The binder covers a largely helical face of its target, a thiol-disulfide isomerase/thioredoxin from Micromonosporaceae. The C-terminal helix runs through this surface, flanked by a loop, a strand and a second helix.

Target sequence: MADSVVGEGLDRALLERLGVEPGRVTLLQFSTAFCAPCRAVRRISAEVAALLPEVRHVEVDAESHLDEVRALEIGRTPTLLILDAGGRVTRRATGVPTKPQLIAALAGLLAA

Starting antibody Fv: VH: QVQLVQSGAEVKKPGESVKVSCKASGYTFRAYLDHWVRQAPGQGLEWMGWIVHFLRLIQYNEKFKGRVTITADKSTSTAYMELSSLRSEDTAVYYCARTTIDGTYWGQGTTVTVSS VL: DIQMTQSPSSLSASVGDRVTITCKASQNIHYNLAWYQQKPGKAPKLLISSGNSLQSGVPSRFSGSGSGTDFTLTISSLQPEDFATYFCQQQEPRSSTFGQGTKVEIK

Every structure and binding outcome here is a computer prediction, not a measurement. Binder residues carry HC or LC, for heavy or light chain, numbered sequentially along each; unlabelled residues are the target's. Each design is compared with the parent, the best so far.

We begin with LC N32D, S49I and S50A. LC Asn32 rests against Lys99, LC Ser49 grazes Thr98 and Gln101, and LC Ser50 hydrogen-bonds to the backbone from Val96 to Thr98. The prediction is no gain, no loss, so the parent stays. A salt bridge to Lys99 and packing on Pro97 and Thr98 may be offset by the lost hydrogen bonds and the new aspartate's nearness to Glu47.

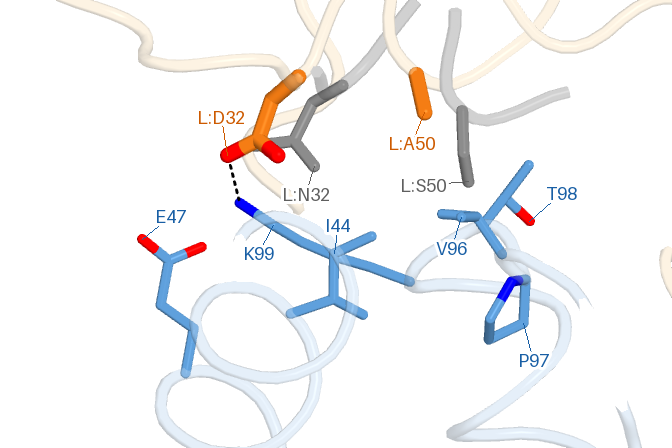
LC S50A and N32D near Glu47 and Val96 to Lys99, with old side chains gray, new ones orange and target residues blue. Only one of the repeated predictions is pictured each time, with dashes for its possible hydrogen bonds; the text follows the consensus of the predictions, so the two can differ.

HC T99V replaces a threonine lying against Pro100 and Gln101. The predicted interaction is reinforced, making this the parent. Valine keeps the same contacts with a methyl in place of the hydroxyl, which probably suits the nonpolar proline ring.

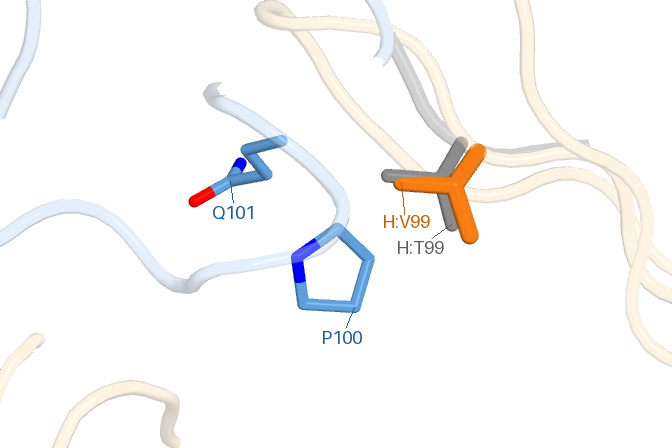
HC T99V beside Pro100 and Gln101.

Next come HC L33Y, L57M and T100L with LC S49V. HC Leu33 contacts Pro100 and Ile103, HC Leu57 meets Leu51, and the other two only brush the target. Adding these edits should make binding much weaker. No reliable pose emerges, so no contacts explain why.

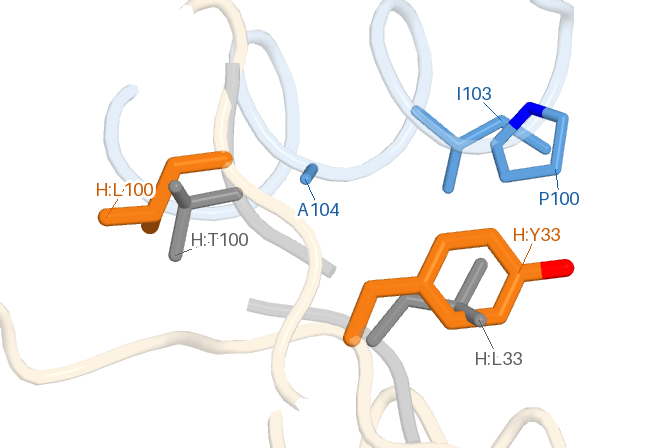
HC L33Y and T100L with Pro100, Ile103 and Ala104.

HC A31F and L33F accompany LC S49P and P93Q. HC Ala31 skims Ala104 and Gly108, HC Leu33 covers Pro100 and Ile103, LC Ser49 skims Thr98, and LC Pro93 meets Lys99. These changes sharply decrease predicted affinity. The pose is uncertain, though crowding of the helix by phenylalanine is one possibility.

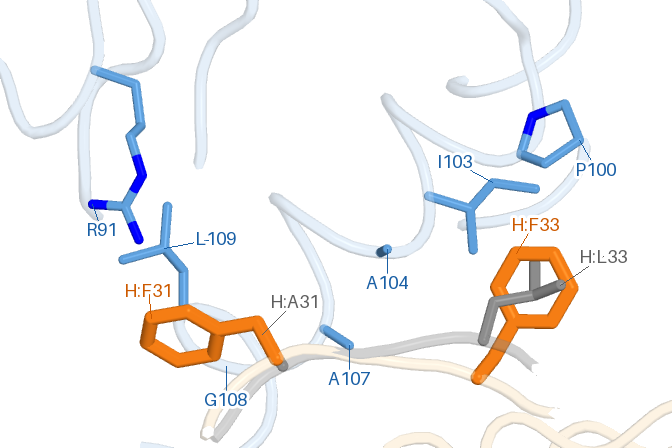
HC A31F and L33F with Pro100, Ile103, Ala104 and Gly108.

HC A31V and Y32N, with LC Y31L and S49G, alter light contacts around Ala104, Gly108 and Thr98, plus LC Tyr31's packing on Ala40. This variant is predicted to bind about as well, and the parent stands. HC Val31 reaches Gly108, LC Leu31 retains Ala40, and hydrogen bonds gained and lost elsewhere may cancel.

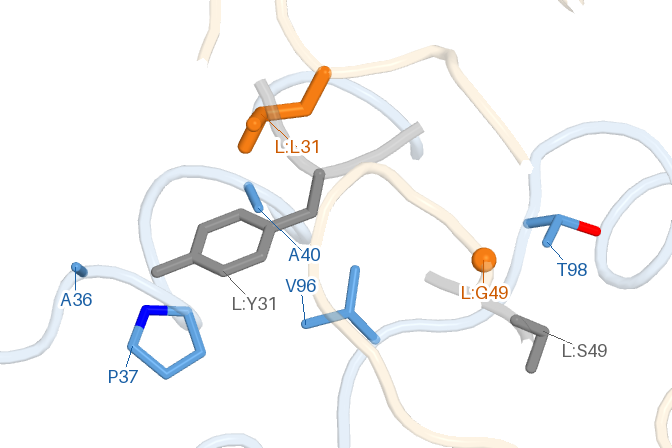
LC Y31L and S49G with Ala40, Val96 and Thr98.

LC Y31W enlarges that same ring on Ala40. The modelled interaction is undermined, and the edit is dropped. Tryptophan touches Arg39 as well as Ala40, so the contacts do not explain the loss.

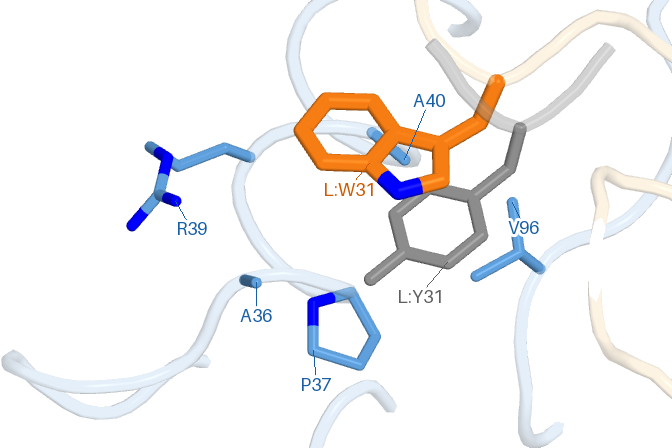
LC Y31W near Arg39 and Ala40.

HC I101F changes a residue that lies against Arg91, Gln101 and Ala105 and hydrogen-bonds through its backbone to Gln101. Adding it should make binding much tighter, and it enters the parent. Phenylalanine keeps those contacts and reaches Ile82 and Ala93. Its broad ring probably fills the space between helix and strand more completely.

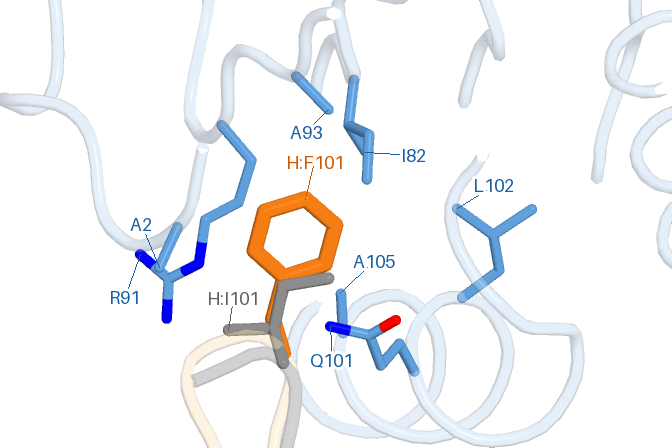
HC I101F among Ile82, Arg91, Ala93, Gln101 and Ala105.

HC F101I and D102N join LC S49T and E92S. They touch the new ring, the slight Thr98 contact, and the salt bridges from HC Asp102 to Arg91 and LC Glu92 to Lys99. Predicted affinity falls steeply, with no dependable pose. Giving up the ring and both charges together is a plausible cause.

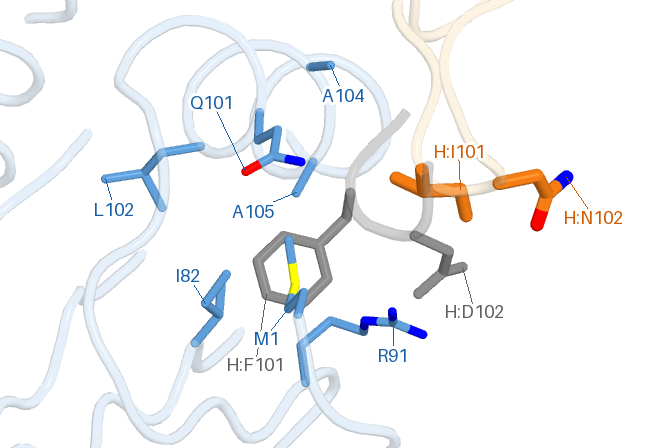
HC F101I and D102N with Ile82, Arg91 and Ala105.

Now consider HC L33D, F101Y and D102E with LC N32S. The old HC residues contact Pro100, Ile103 and the Arg91 region, while LC Asn32 grazes Ile44 and Lys99. This variant is dropped, as it is predicted to bind far worse and cannot be placed confidently. Aspartate would be costly to bury against Pro100 and Ile103, but no edit is isolated.

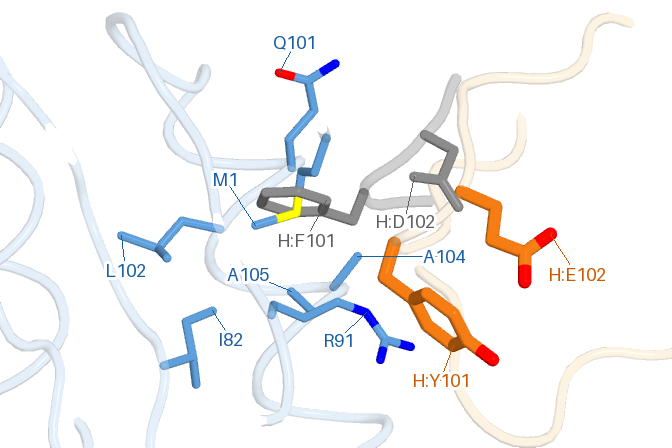
HC F101Y and D102E with Ile82, Arg91 and Gln101.

HC A31S comes with LC N32D and Q91E. All replace glancing contacts: HC Ala31 with Ala104, Ala105 and Gly108, LC Asn32 with Ile44 and Lys99, and LC Gln91 with Thr98 and Pro100. The computed interaction is reinforced, giving a new parent. HC Ser31 hydrogen-bonds to the helix backbone, LC Asp32 bridges Arg43 and Lys99, and LC Glu91 settles on Thr98. The polar pairings probably help, though N32D also appeared in an earlier tie.

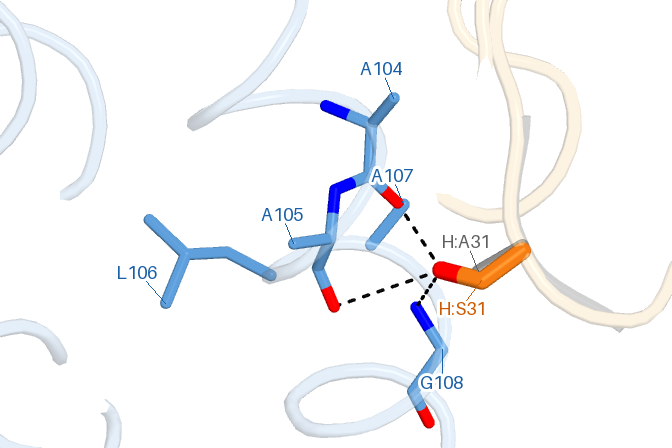
HC A31S beside Ala104, Ala105 and Gly108.

LC P93I replaces a proline resting on Lys99 and Ile103. Binding should be little different, so the proline stays. Isoleucine trades Ile103 for Leu51 while some HC packing disappears, apparently an even exchange.

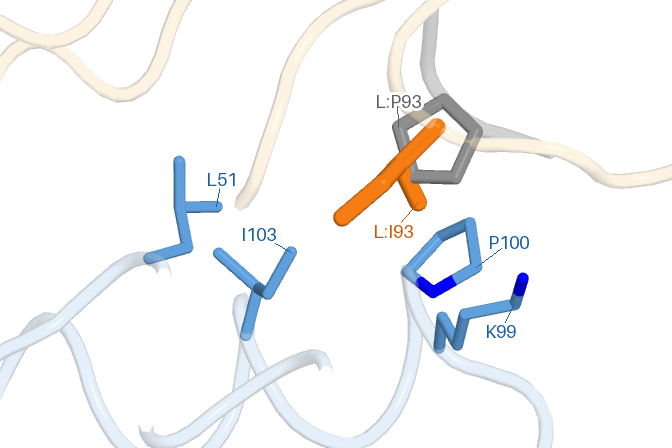
LC P93I with Leu51, Lys99 and Ile103.

HC F101T, LC I29E and LC E91D alter the ring beside Arg91, a residue with no steady contact, and the glutamate on Thr98. Together they greatly decrease predicted affinity. Threonine hydrogen-bonds to Arg91 but loses Ile82, Ala93 and Gln101, and LC Asp91 leaves Thr98. The lost packing likely outweighs the new bond.

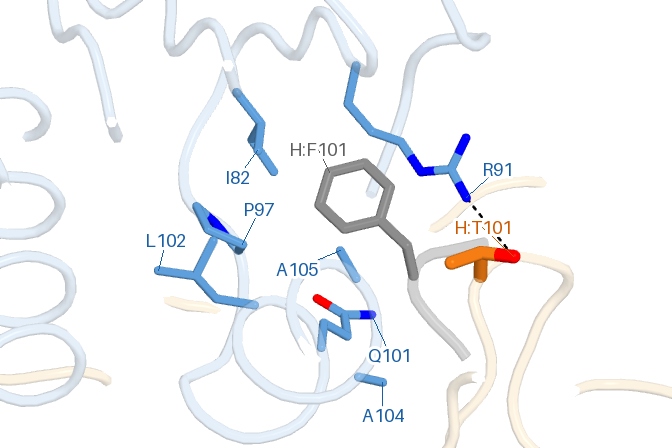
HC F101T with Ile82, Arg91, Gln101 and Ala105.

LC E92D shortens an acid that pairs with Lys99 but sits near Glu47. The model shows neither gain nor loss, and the parent is kept. Aspartate holds the salt bridge and avoids Glu47, a relief perhaps balanced by lost HC packing on Ile103 and Ala104.

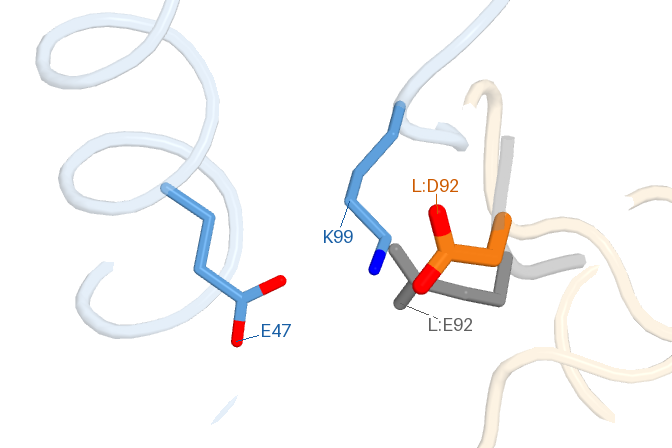
LC E92D with Glu47 and Lys99.

HC V52W, F54N and T100K replace residues that respectively contact Ile103, cover Ala107 and Ala111, and skim Gln101 and Ala104. The predicted interaction is badly undermined, leaving no trustworthy pose. Added bulk, lost nonpolar surface or the new charge could each be responsible.

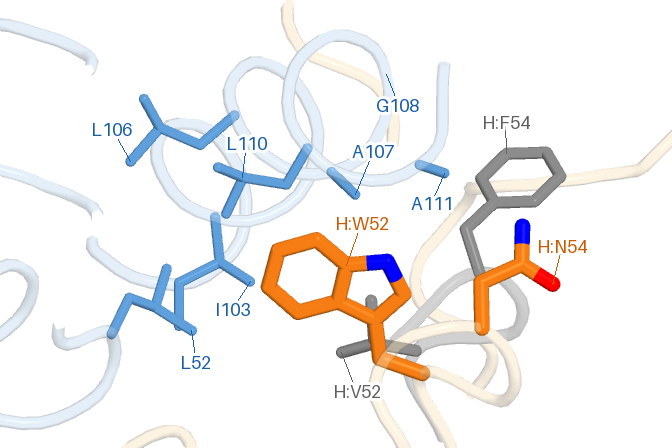
HC V52W and F54N with Ile103, Ala107 and Ala111.

HC S31Q and L33F arrive with LC S49N and P93D. HC Ser31 bonds to the helix backbone, HC Leu33 covers Pro100, Ile103 and Ala104, LC Ser49 brushes Thr98, and LC Pro93 meets Lys99 and Ile103. Binding should be far weaker with these edits. LC Asn49 gains backbone hydrogen bonds, but those of HC Ser31 vanish, LC Asp93 finds no steady partner, and LC Asp32 loses Lys99. These losses probably dominate.

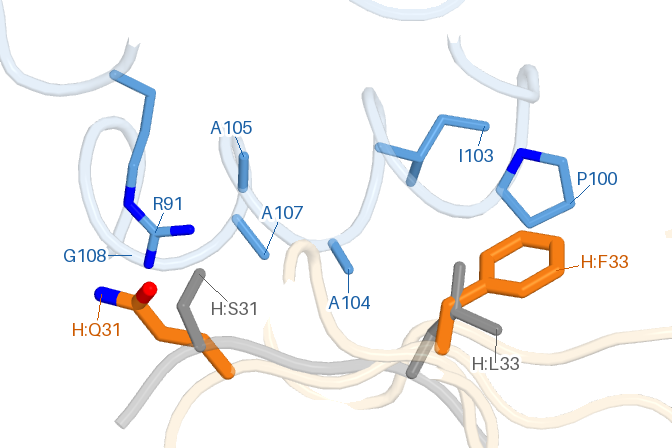
HC S31Q and L33F with Pro100, Ile103, Ala104 and Gly108.

Take HC L33Y, L55I and V99I with LC S50L. HC Leu33 covers Pro100, Ile103 and Ala104; HC Leu55 meets Leu52, Ala107 and Leu110; HC Val99 meets Pro100 and Gln101; and LC Ser50 bonds to Val96's backbone. The changes increase predicted affinity and are carried forward. Tyrosine keeps the leucine's contacts, HC Ile55 and HC Ile99 retain only Leu110 and Pro100 respectively, and LC Leu50 lies on Val96 and Thr98. A better overall nonpolar fit is plausible. L33Y also featured in an earlier steep loss, so its companions evidently matter.

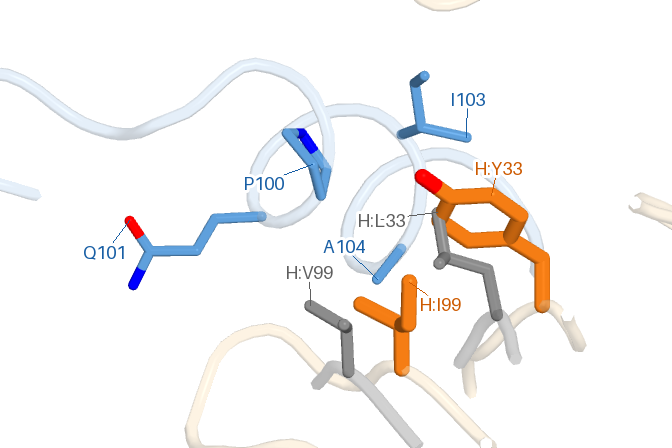
HC L33Y and V99I with Pro100, Gln101, Ile103 and Ala104.

HC S31T, I55Y and F101Q alter the serine bonded to the helix, the isoleucine on Leu110 and the ring against Arg91, Gln101 and Ala105. This variant is predicted to bind far worse and is dropped. No pose is convincing, although losing the ring is a reasonable suspect.

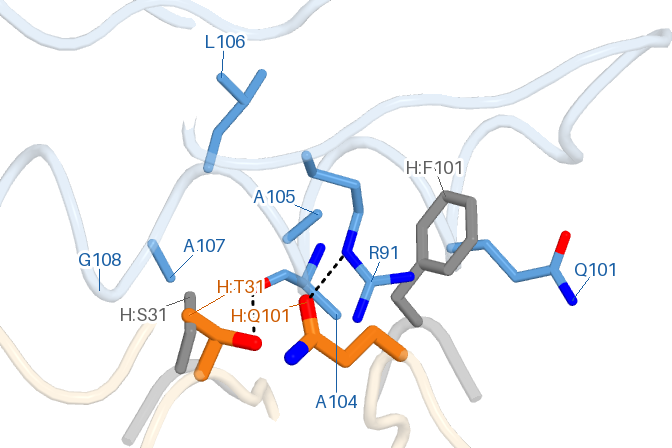
HC F101Q and S31T with Arg91, Gln101, Ala105 and Gly108.

HC S31W alone replaces the serine bonded to the backbone of Ala104, Ala105 and Gly108. The modelled interaction is undermined, so serine stays. Tryptophan makes no steady contact, and HC Tyr32 takes up Ala107 and Gly108 as HC Phe54 loses them. The large ring probably cannot occupy the serine's place, and the binder shifts.

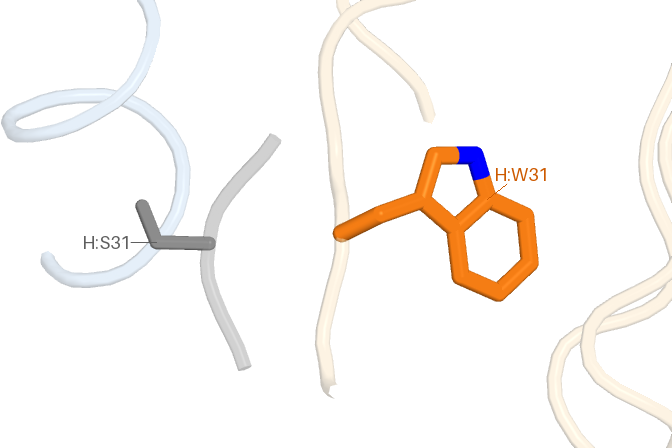
HC S31W with the old binder laid onto the new pose, where no target residue is near enough to draw.

The best design carries HC A31S, L33Y, L55I, T99I and I101F with LC N32D, S50L and Q91E. It is predicted to bind far better than the start, with a confidently modelled interface.

Final sequence: VH: QVQLVQSGAEVKKPGESVKVSCKASGYTFRSYYDHWVRQAPGQGLEWMGWIVHFIRLIQYNEKFKGRVTITADKSTSTAYMELSSLRSEDTAVYYCARITFDGTYWGQGTTVTVSS VL: DIQMTQSPSSLSASVGDRVTITCKASQNIHYDLAWYQQKPGKAPKLLISLGNSLQSGVPSRFSGSGSGTDFTLTISSLQPEDFATYFCQQEEPRSSTFGQGTKVEIK

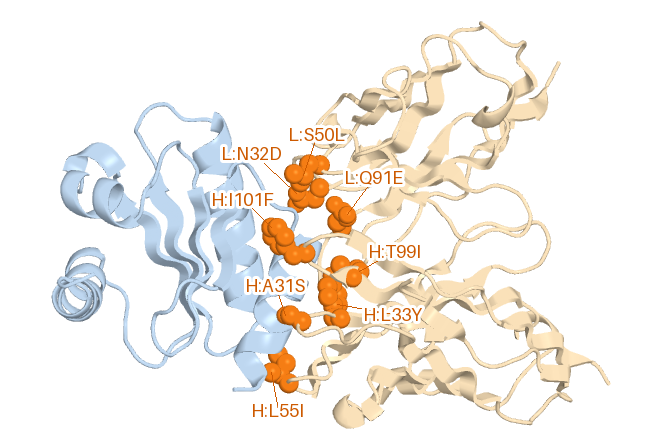
The final complex, target pale blue and binder pale orange, with side chains that differ from the start as orange spheres.

The predictions favor a binder that covers the C-terminal helix with nonpolar side chains and answers the charges beside it. The clearest single gains are phenylalanine at HC 101, against Arg91 and Ala105, and a nonpolar branched residue at HC 99, on Pro100. Combined edits support a small hydrogen-bond donor at HC 31, leucine or tyrosine at HC 33, and leucine at LC 50. The best design also keeps nonpolar residues at HC 52, 54 and 55 along the helix, and acids at HC 102 for Arg91, LC 32 for Arg43 and Lys99, and LC 92 for Lys99, where either length serves.

The predictions argue against tryptophan at position 31 of either chain. More tentatively, since those edits came in groups, they discourage polar replacements at HC 101 or HC 54, a charge at HC 33, and removing the acids that face Arg91 and Lys99.